Mutating a nanobody against salarin

The target was salarin, a cysteine proteinase inhibitor from Channa argus, modelled with this sequence: MEDSDLGNLDEASLDAQWEQWKITYKKKYNSPKEEAERRAIWEESMRRIVAHNKEAALGKHTFTMGMNHLGDLRPEEVCCGGLCVPKDGKRPSHPK

The starting nanobody was: QVQLVESGGGLVQPGGSLRLSCAASGFTISLYTMAWFRQAPGKEREGVSWLFSPFGDTTYVDSVKDRFTISRHNANNTVYLQMNMLKPEDTAIYYCAAEDFLVVGRPGGEVDYWGQGTQVTVSS

The predicted pose of the binder on its target:
């Protein structure tokens, strides 16, 4: 499957965005395996943000969305019906 | 230090085509949502097309859909707008714009950088 991993402009853009995002939010990962898992979650978050912003450009929303420091977290890791554990912060006592 | 320079405008007959270019310096276009806006005489500036970072998704207003195509060439740090089947109502100054993707909660249509504009005139 050598030809299935061809570099393209979108992949290079994703890589640059990922590196800049990690610098912006001071992300540190324990292993290359963890980083790959977190990168995949982050990409999915980026797709949701882009979908929203496409609608916003056409006037369907009054604001755009951007990627914040939680972009590499799974939904169950965000403060929504449970505990959120920021990588570099104190654990919230109860998110309600 | 940041600069967007448009080129490729001009006079064209109805039904004709033009390709606009927007050369960027001082930042990497693949990190931004790139867009084209236009302002016709006596009208407010309006968005026309967007190229969203990082996946390359595009969106167009209905009045230009299927006639205009936004694209980019990352190696040249340049964005293009291919305009086909041009109509007199497409006459406007066309502006290249860039929006930072990393800012949350921003009002829609907020632009970080503007180009100087290039005139497109469609008349017989």
């Amino acid at each position: 499957m050598e030809d299935s991993d061809l570099g393209n402009l979108d992949e290079a853009s994703l890589d640059a965005q990922w590196e800049q995002w990690k610098i912006t939010y001071k992300k540190k990962y324990n292993s290359p395996k963890e980083e790959a898992e977190r990168r995949a979650i982050w990409e999915e978050s980026m797709r949701r943000i882009v979908a929203h912003n496409k609608e916003a450009a056409l006037g369907k929303h009054t604001f755009t969305m951007g990627m914040n420091h939680l972009g590499d977290l799974r939904p169950e890791e965000v403060c929504c019906g449970g505990l959120c554990v920021p990588k570099d912060g104190k654990r919230p006592s109860h998110p309600k | 230090q940041v600069q967007l320079v448009e080129s490729g405008g001009g006079l064209v007959q109805p039904g004709g085509s033009l390709r606009l270019s927007c050369a960027a310096s001082g930042f990497t276009i693949s990190l931004y949502t790139m867009a084209w806006f236009r302002q016709a005489p006596g009208k407010e500036r309006e968005g026309v097309s967007w190229l969203f970072s990082p996946f390359g998704d595009t969106t167009y207003v209905d009045s230009v859909k299927d006639r205009f195509t936004i694209s980019r060439h990352n190696a040249n740090n340049t964005v293009y707008l291919q305009m086909n089947m041009l109509k007199p109502e497409d006459t406007a100054i066309y502006y290249c714009a860039a929006e930072d993707f990393l800012v949350v909660g921003r009002p829609g249509g907020e632009v970080d950088y503007w180009g100087q504009g290039t005139q497109v005139t469609v008349s017989s």

The site combined target helices with neighbouring loops. The helices offered hydrophobic side chains such as Leu14, Trp21, Met46 and Val50, while the loops included Asp10 to Ser13, His61 to Asn68 and Gly89 to Arg91. Numbering here is sequential along each chain and follows no antibody scheme.

All structures and binding effects were computed, not measured. Each candidate was built on the baseline, the best design so far. The first baseline was the starting nanobody, which could not be placed reliably on the target.

S53A in CDR2 with L102P in CDR3 seemed to leave predicted affinity about where it was. Neither this candidate nor its parent had a dependable pose, so there were no contacts to compare, and the baseline stayed.

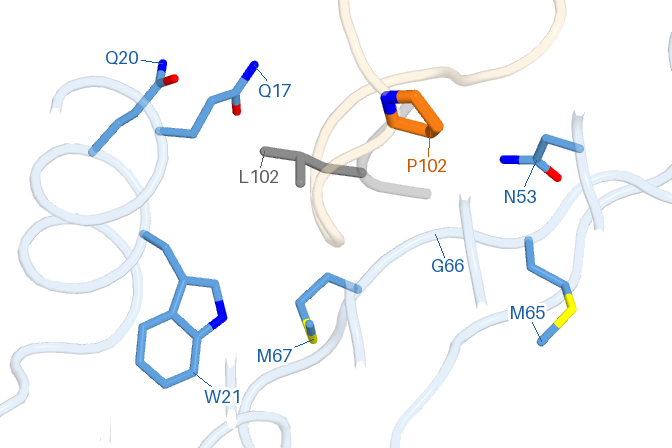
L102P is shown near target Gln17, Trp21 and Met67, with the old side chain gray, the new one orange and target residues blue. Here and below, any dashes link polar atoms that lie close in one sampled model; the text follows the consensus of the predictions, so the two can differ.

With P54A in CDR2 and V103G in CDR3, the modelled complex seemed far more tightly bound, and this became the baseline. The binder now had a defined pose, although Ala54 only grazed target Leu14 and Val50, and Gly103 only grazed target Asn53 and Thr64. The smaller residues may have let the loops settle so that their neighbours could bind, but the two contributions could not be separated.

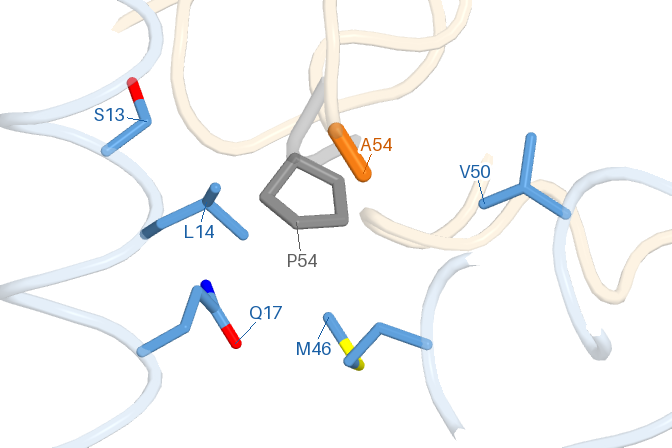
P54A is shown with target Leu14, Met46 and Val50.

Judged against the baseline, the A54E and G103L candidate's predicted hold was far looser, and it was dropped. The light contacts at both positions gave way to an unresolved pose. Perhaps there was no room for a larger side chain, or glutamate was poorly suited to the hydrophobic surface around target Leu14 and Val50.

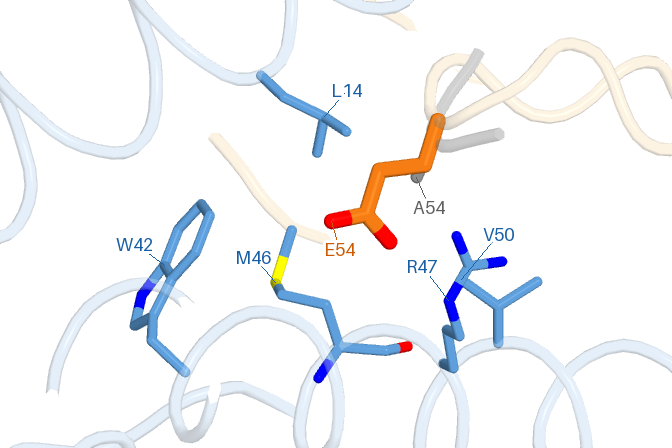
A54E is shown with target Leu14, Met46, Arg47 and Val50.

Binding was computed for S30N in CDR1 with L51R in CDR2, which hurt it. Binder Asn30 kept serine's backbone hydrogen bond to target Ser13, and Arg51 formed a salt bridge with target Asp10 where leucine had made no lasting contact. However, the pose shifted. Binder Phe101 came off target Ser13 and Leu14, and binder Leu102 moved from target Met46 to Gln17, leaving Met46 to binder Val104. The salt bridge apparently did not pay for that rearrangement, and neither mutation was kept.

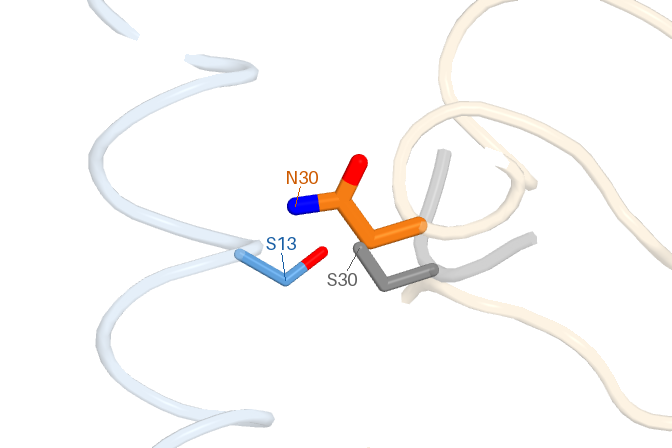
S30N is shown beside target Ser13.

S30H with V104Y seemed to diminish predicted affinity greatly, so the baseline stood. Binder Ser30 and Val104 had made backbone hydrogen bonds to target Ser13 and Thr64, respectively, but the candidate had no reliable placement. Such bonds need no particular side chain, so the bulk of the new rings may have been the difficulty.

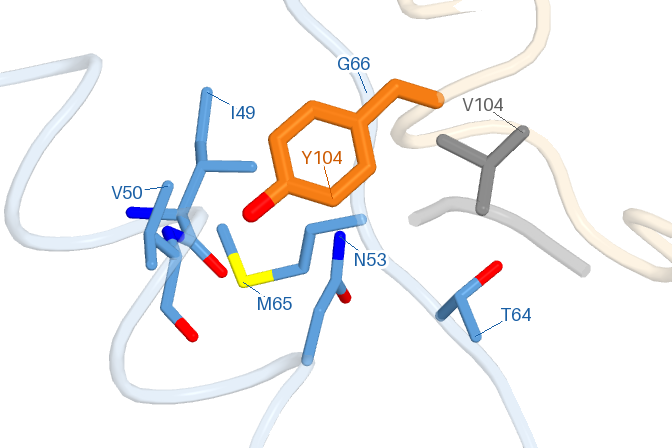
V104Y is shown with target Val50, Asn53 and Thr64.

With T58E and F101Y, the modelled complex seemed far more loosely bound, and the pair was discarded. Binder Thr58 had only brushed target Lys54, whereas Phe101 had rested against target Ser13, Leu14, Gln17 and Met46. No clear pose survived. A hydroxyl in that partly hydrophobic patch could have been costly, though the glutamate could also have been responsible.

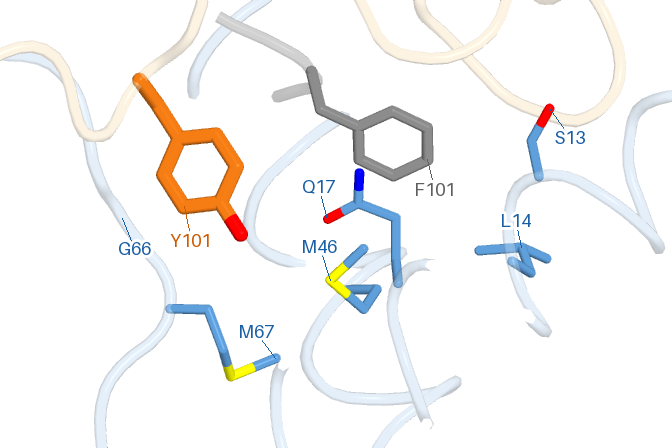
F101Y is shown with target Leu14, Gln17 and Met46.

Against the baseline, the candidate carrying G105M and G108A in CDR3 had a firmer predicted hold, and both mutations were carried forward. Binder Gly105 had skimmed target Thr64, and Gly108 had made no persistent contact. Now Met105 lay against target Phe63, while Ala108 packed against target Thr62 and Phe63 and formed a main-chain hydrogen bond with Thr62. Nonpolar side chains plausibly helped by covering the aromatic ring and steadying a flexible loop.

The pose also moved. Binder Leu31 and Ser53 engaged target Gln17, while binder Ser30 and Phe101 let go of target Ser13. In the binder's framework, Arg72 traded a salt bridge with target Asp10 for a hydrogen bond to Ser13.

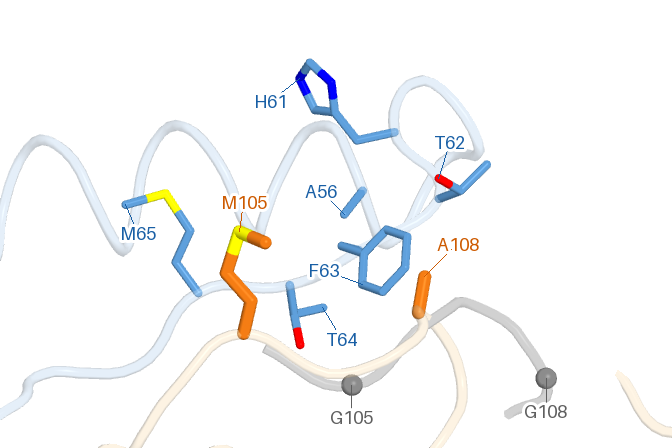
G105M and G108A are shown with target Thr62, Phe63 and Thr64.

Binding was evaluated for F101G with A108P, which were predicted to hurt it severely and were not kept. Binder Phe101 had packed against target Gln17, Met46 and Met67 and bonded to the Met67 backbone, much as binder Ala108 had bonded to target Thr62. Glycine removed the ring and proline removed a backbone NH, either of which could explain why the pose became uncertain.

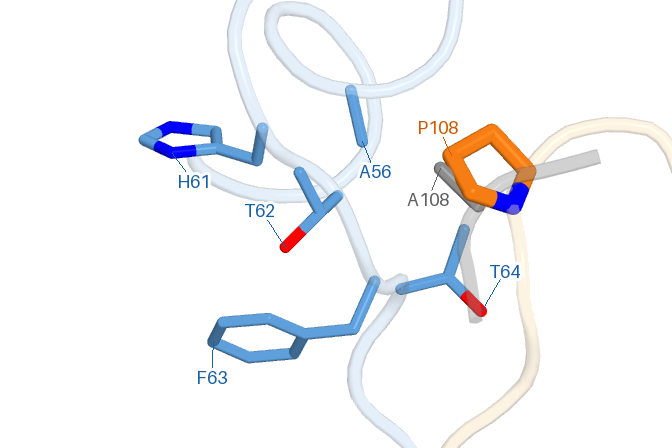
A108P is shown with target His61, Thr62 and Phe63.

R106Q with P107K seemed to weaken predicted affinity sharply, leaving the baseline in place. Binder Arg106 had paired its backbone with target Thr64, and Pro107 had lightly touched target Thr62 to Thr64. The candidate could not be positioned with confidence. Proline's rigidity may have held this stretch in register, but the contacts alone did not explain the loss.

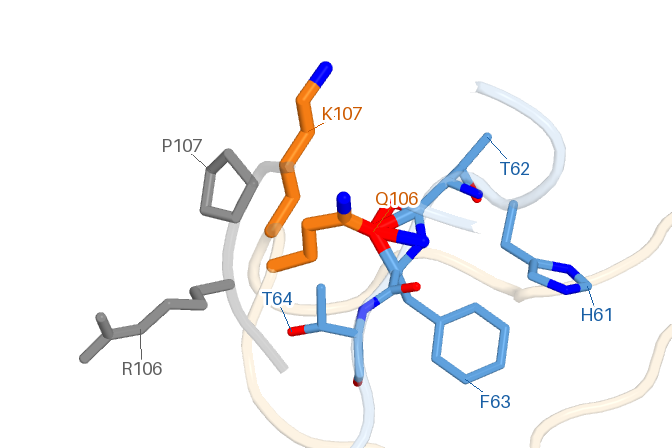
R106Q and P107K are shown with target His61 to Thr64.

With G103N and A108E, the modelled complex seemed much more loosely bound, and both were set aside. Binder Gly103 had shared a main-chain hydrogen bond with target Met67, and Ala108 had sat against target Thr62 and Phe63. No settled pose remained, perhaps because such close backbone approaches left little space for larger polar side chains.

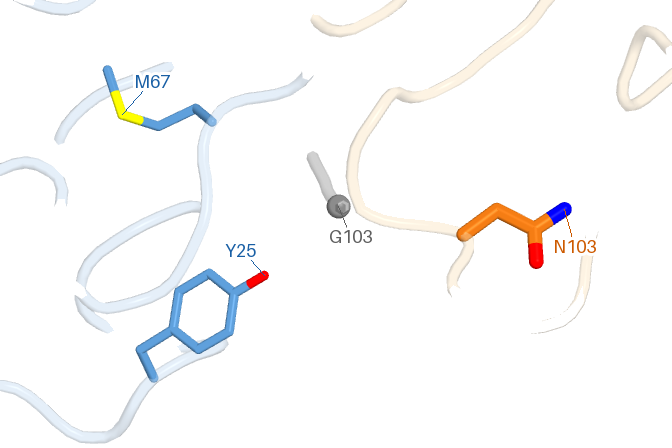
G103N is shown with target Tyr25 and Met67.

Compared with the baseline, the A54P and E99I candidate's predicted hold was neither clearly firmer nor looser, and it was not adopted. Binder Pro54 kept alanine's packing against target Met46 and added Leu14 and Gln17, while Ile99 lost glutamate's hydrogen bond to target Thr64. Binder Ser30 and Gly103 gained hydrogen bonds to target Ser13 and Tyr25, as binder Ser53 and Arg72 lost theirs to target Gln17 and Ser13. The gains and losses may have cancelled.

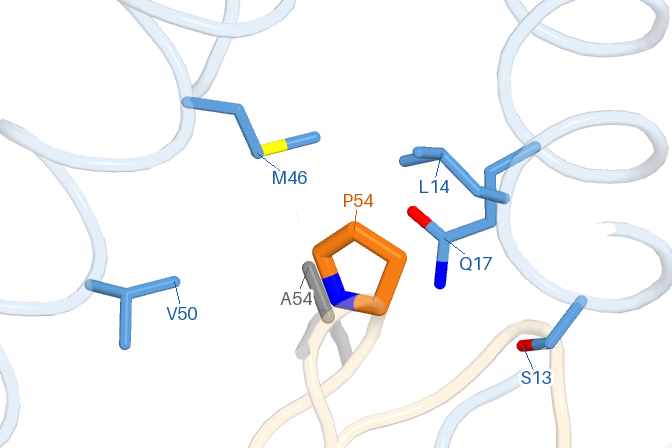
A54P is shown with target Leu14, Gln17 and Met46.

Binding was modelled for T59E with V104Y, which hurt it badly, so the baseline remained. Binder Thr59 had made glancing contact with target Lys54, Ala57 and Leu58, as had Val104 with target Thr64 and Gly66. Those contacts hardly explained the loss of a defined pose. Tyr104 had now appeared in two such candidates, making it a suspect, though it was never tested alone.

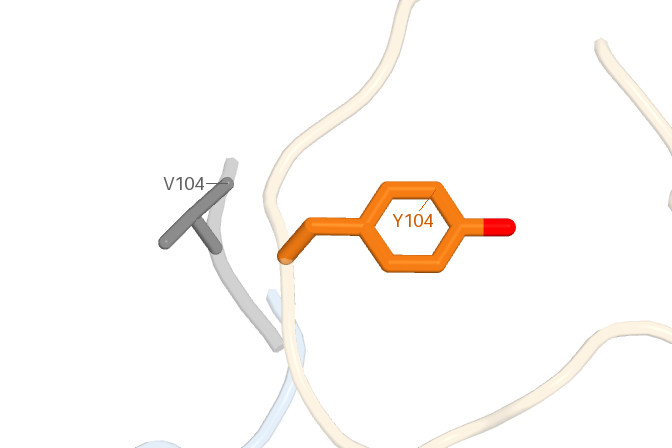
V104Y is shown, with no target residue near enough to be drawn.

T33N in CDR1 with G56L in CDR2 seemed to enhance predicted affinity greatly, giving a new baseline. Binder position 33 made no steady contact before or after. Gly56 had merely brushed target Leu9, whereas Leu56 lay along target Asp10, Glu11 and Ala12. Nearby, binder Ser53 moved its backbone bond from target Gln17 to the Ser13 main chain, binder Ala54 paired with the backbone of target Leu14, and binder Ser30 regained its bond to target Ser13.

Even an acidic loop offers carbon surface, and leucine may have used it to hold the two backbones together. An indirect contribution from Asn33 remained possible.

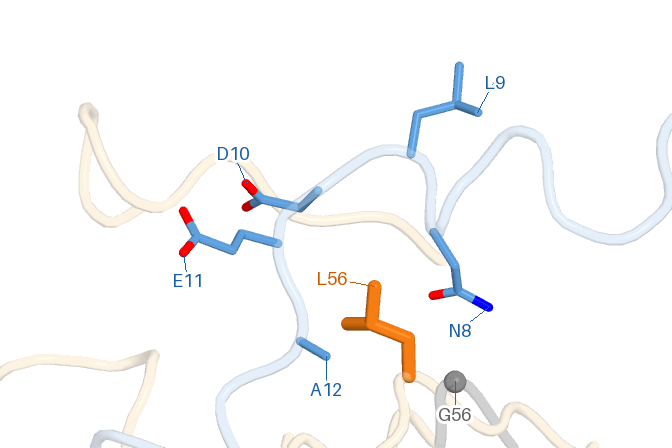
G56L is shown with target Leu9 to Ala12.

With A54P and M105G, the computed complex seemed far more loosely bound, and the candidate was dropped. It had no trustworthy pose. By now binder Met105 had been packing against target Phe63, Lys90 and Arg91 and bonding to the Gly89 backbone, and glycine could supply none of that side-chain packing. Pro54 had been tolerated earlier, but its missing NH may have mattered once Ala54 was paired with target Leu14.

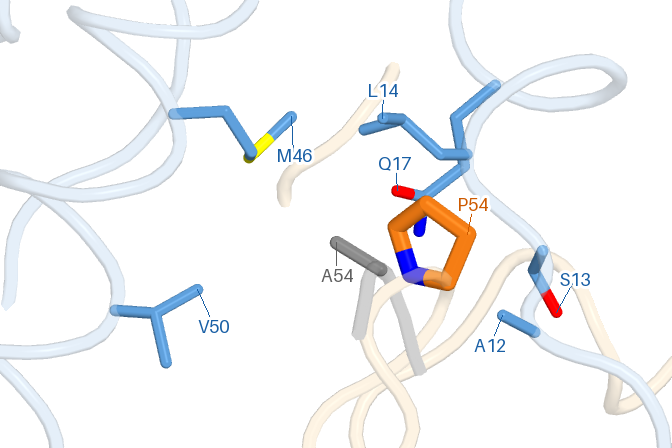
A54P is shown with target Ser13, Leu14 and Met46.

Judged against the baseline, the L56G and M105D candidate's expected hold was looser, and it was not retained. Binder Gly56 kept only a faint touch on target Asp10, and binder Arg72 stopped packing there too. Asp105 rested against target Met65 in place of methionine's wider contacts. Both mutations removed nonpolar surface, which probably accounted for the decline.

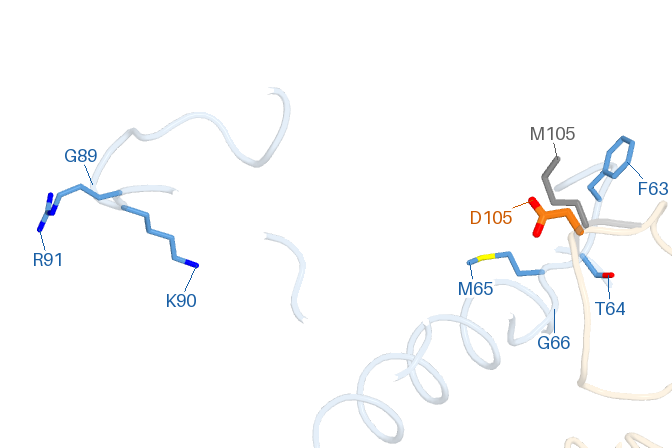
M105D is shown with target Phe63, Met65, Lys90 and Arg91.

Binding was computed for F52Y with F55Q in CDR2, which hurt it greatly, and the baseline stood. Binder Tyr52 preserved the packing against target Val50, Asn53 and Lys54 and added a hydrogen bond to the Asn53 backbone. Binder Phe55 had spanned target Leu14, Glu43, Met46, Arg47 and Val50, but Gln55 reached only Arg47. Uncovering that hydrophobic patch was the likelier cause.

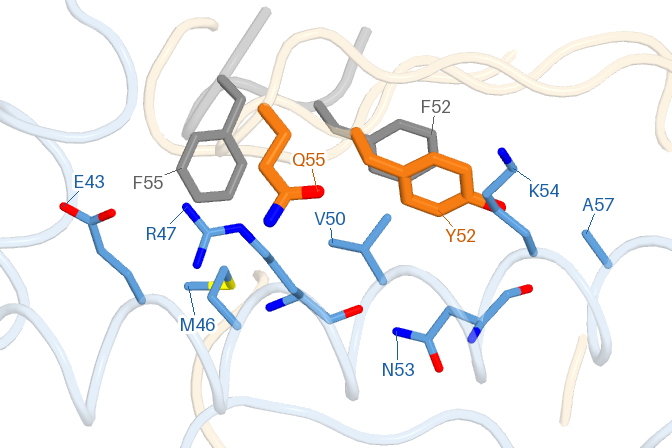
F52Y and F55Q are shown with target Met46, Arg47, Val50 and Asn53.

A54P with F101P seemed to diminish predicted affinity severely, and neither was kept. Binder Phe101 had packed against target Gln17, Trp21, Met46 and Met67, and binder positions 54 and 101 had bonded to the backbones of target Leu14 and Met67. The candidate had no reliable pose, plausibly because proline could neither replace the aromatic surface nor donate a backbone hydrogen bond.

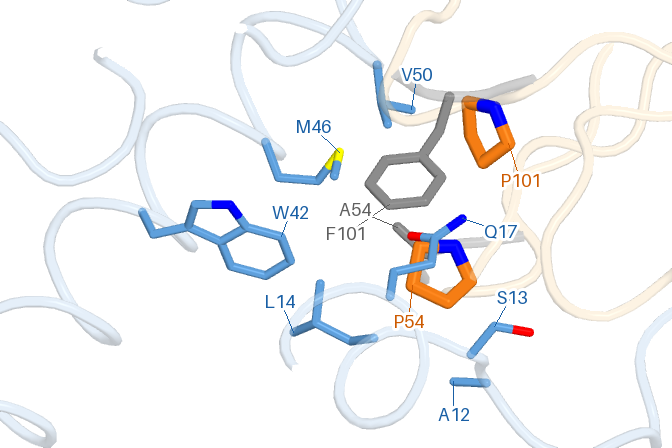
A54P and F101P are shown with target Leu14, Gln17 and Met46.

The best design, predicted to bind far better than the start, carried T33N, P54A, G56L, V103G, G105M and G108A: QVQLVESGGGLVQPGGSLRLSCAASGFTISLYNMAWFRQAPGKEREGVSWLFSAFLDTTYVDSVKDRFTISRHNANNTVYLQMNMLKPEDTAIYYCAAEDFLGVMRPAGEVDYWGQGTQVTVSS

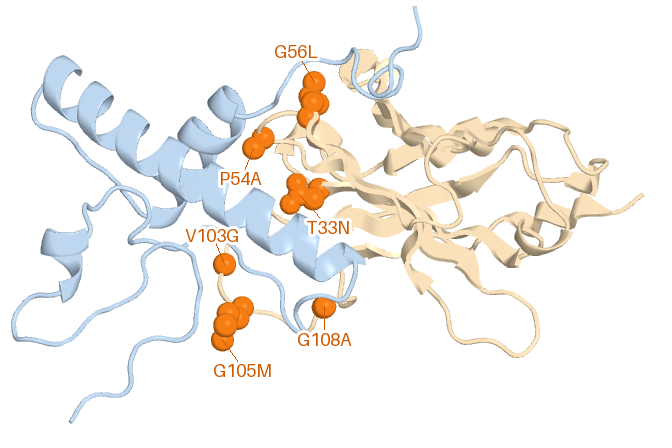
The whole final complex is shown with the target pale blue, the binder pale orange and side chains that differ from the start as orange spheres.

The predictions favored a binder that paired its backbone with the target's loops and set hydrophobic side chains alongside. Binder Ser53 and Ala54 paired with target Ser13 and Leu14, while binder Phe101, Gly103, Arg106 and Ala108 paired along target Thr62 to Met67. Phenylalanine was preferred at binder positions 55 and 101, around target Met46, with leucine at 56 for target Asp10 to Ala12 and methionine at 105 for target Phe63. Binder Phe52 added helix packing, and binder Asp57 and Arg72 formed salt bridges with target Lys54 and Asp10, respectively.

Where the backbones met, the predictions favored small binder residues: alanine at 54 and 108, and glycine at 103. They disfavored polar replacements for the hydrophobic anchors, bulk or charge at the small positions, tyrosine at 104, and proline wherever the backbone was already paired. Because every mutation came with a partner, each of these single-position preferences remained an inference.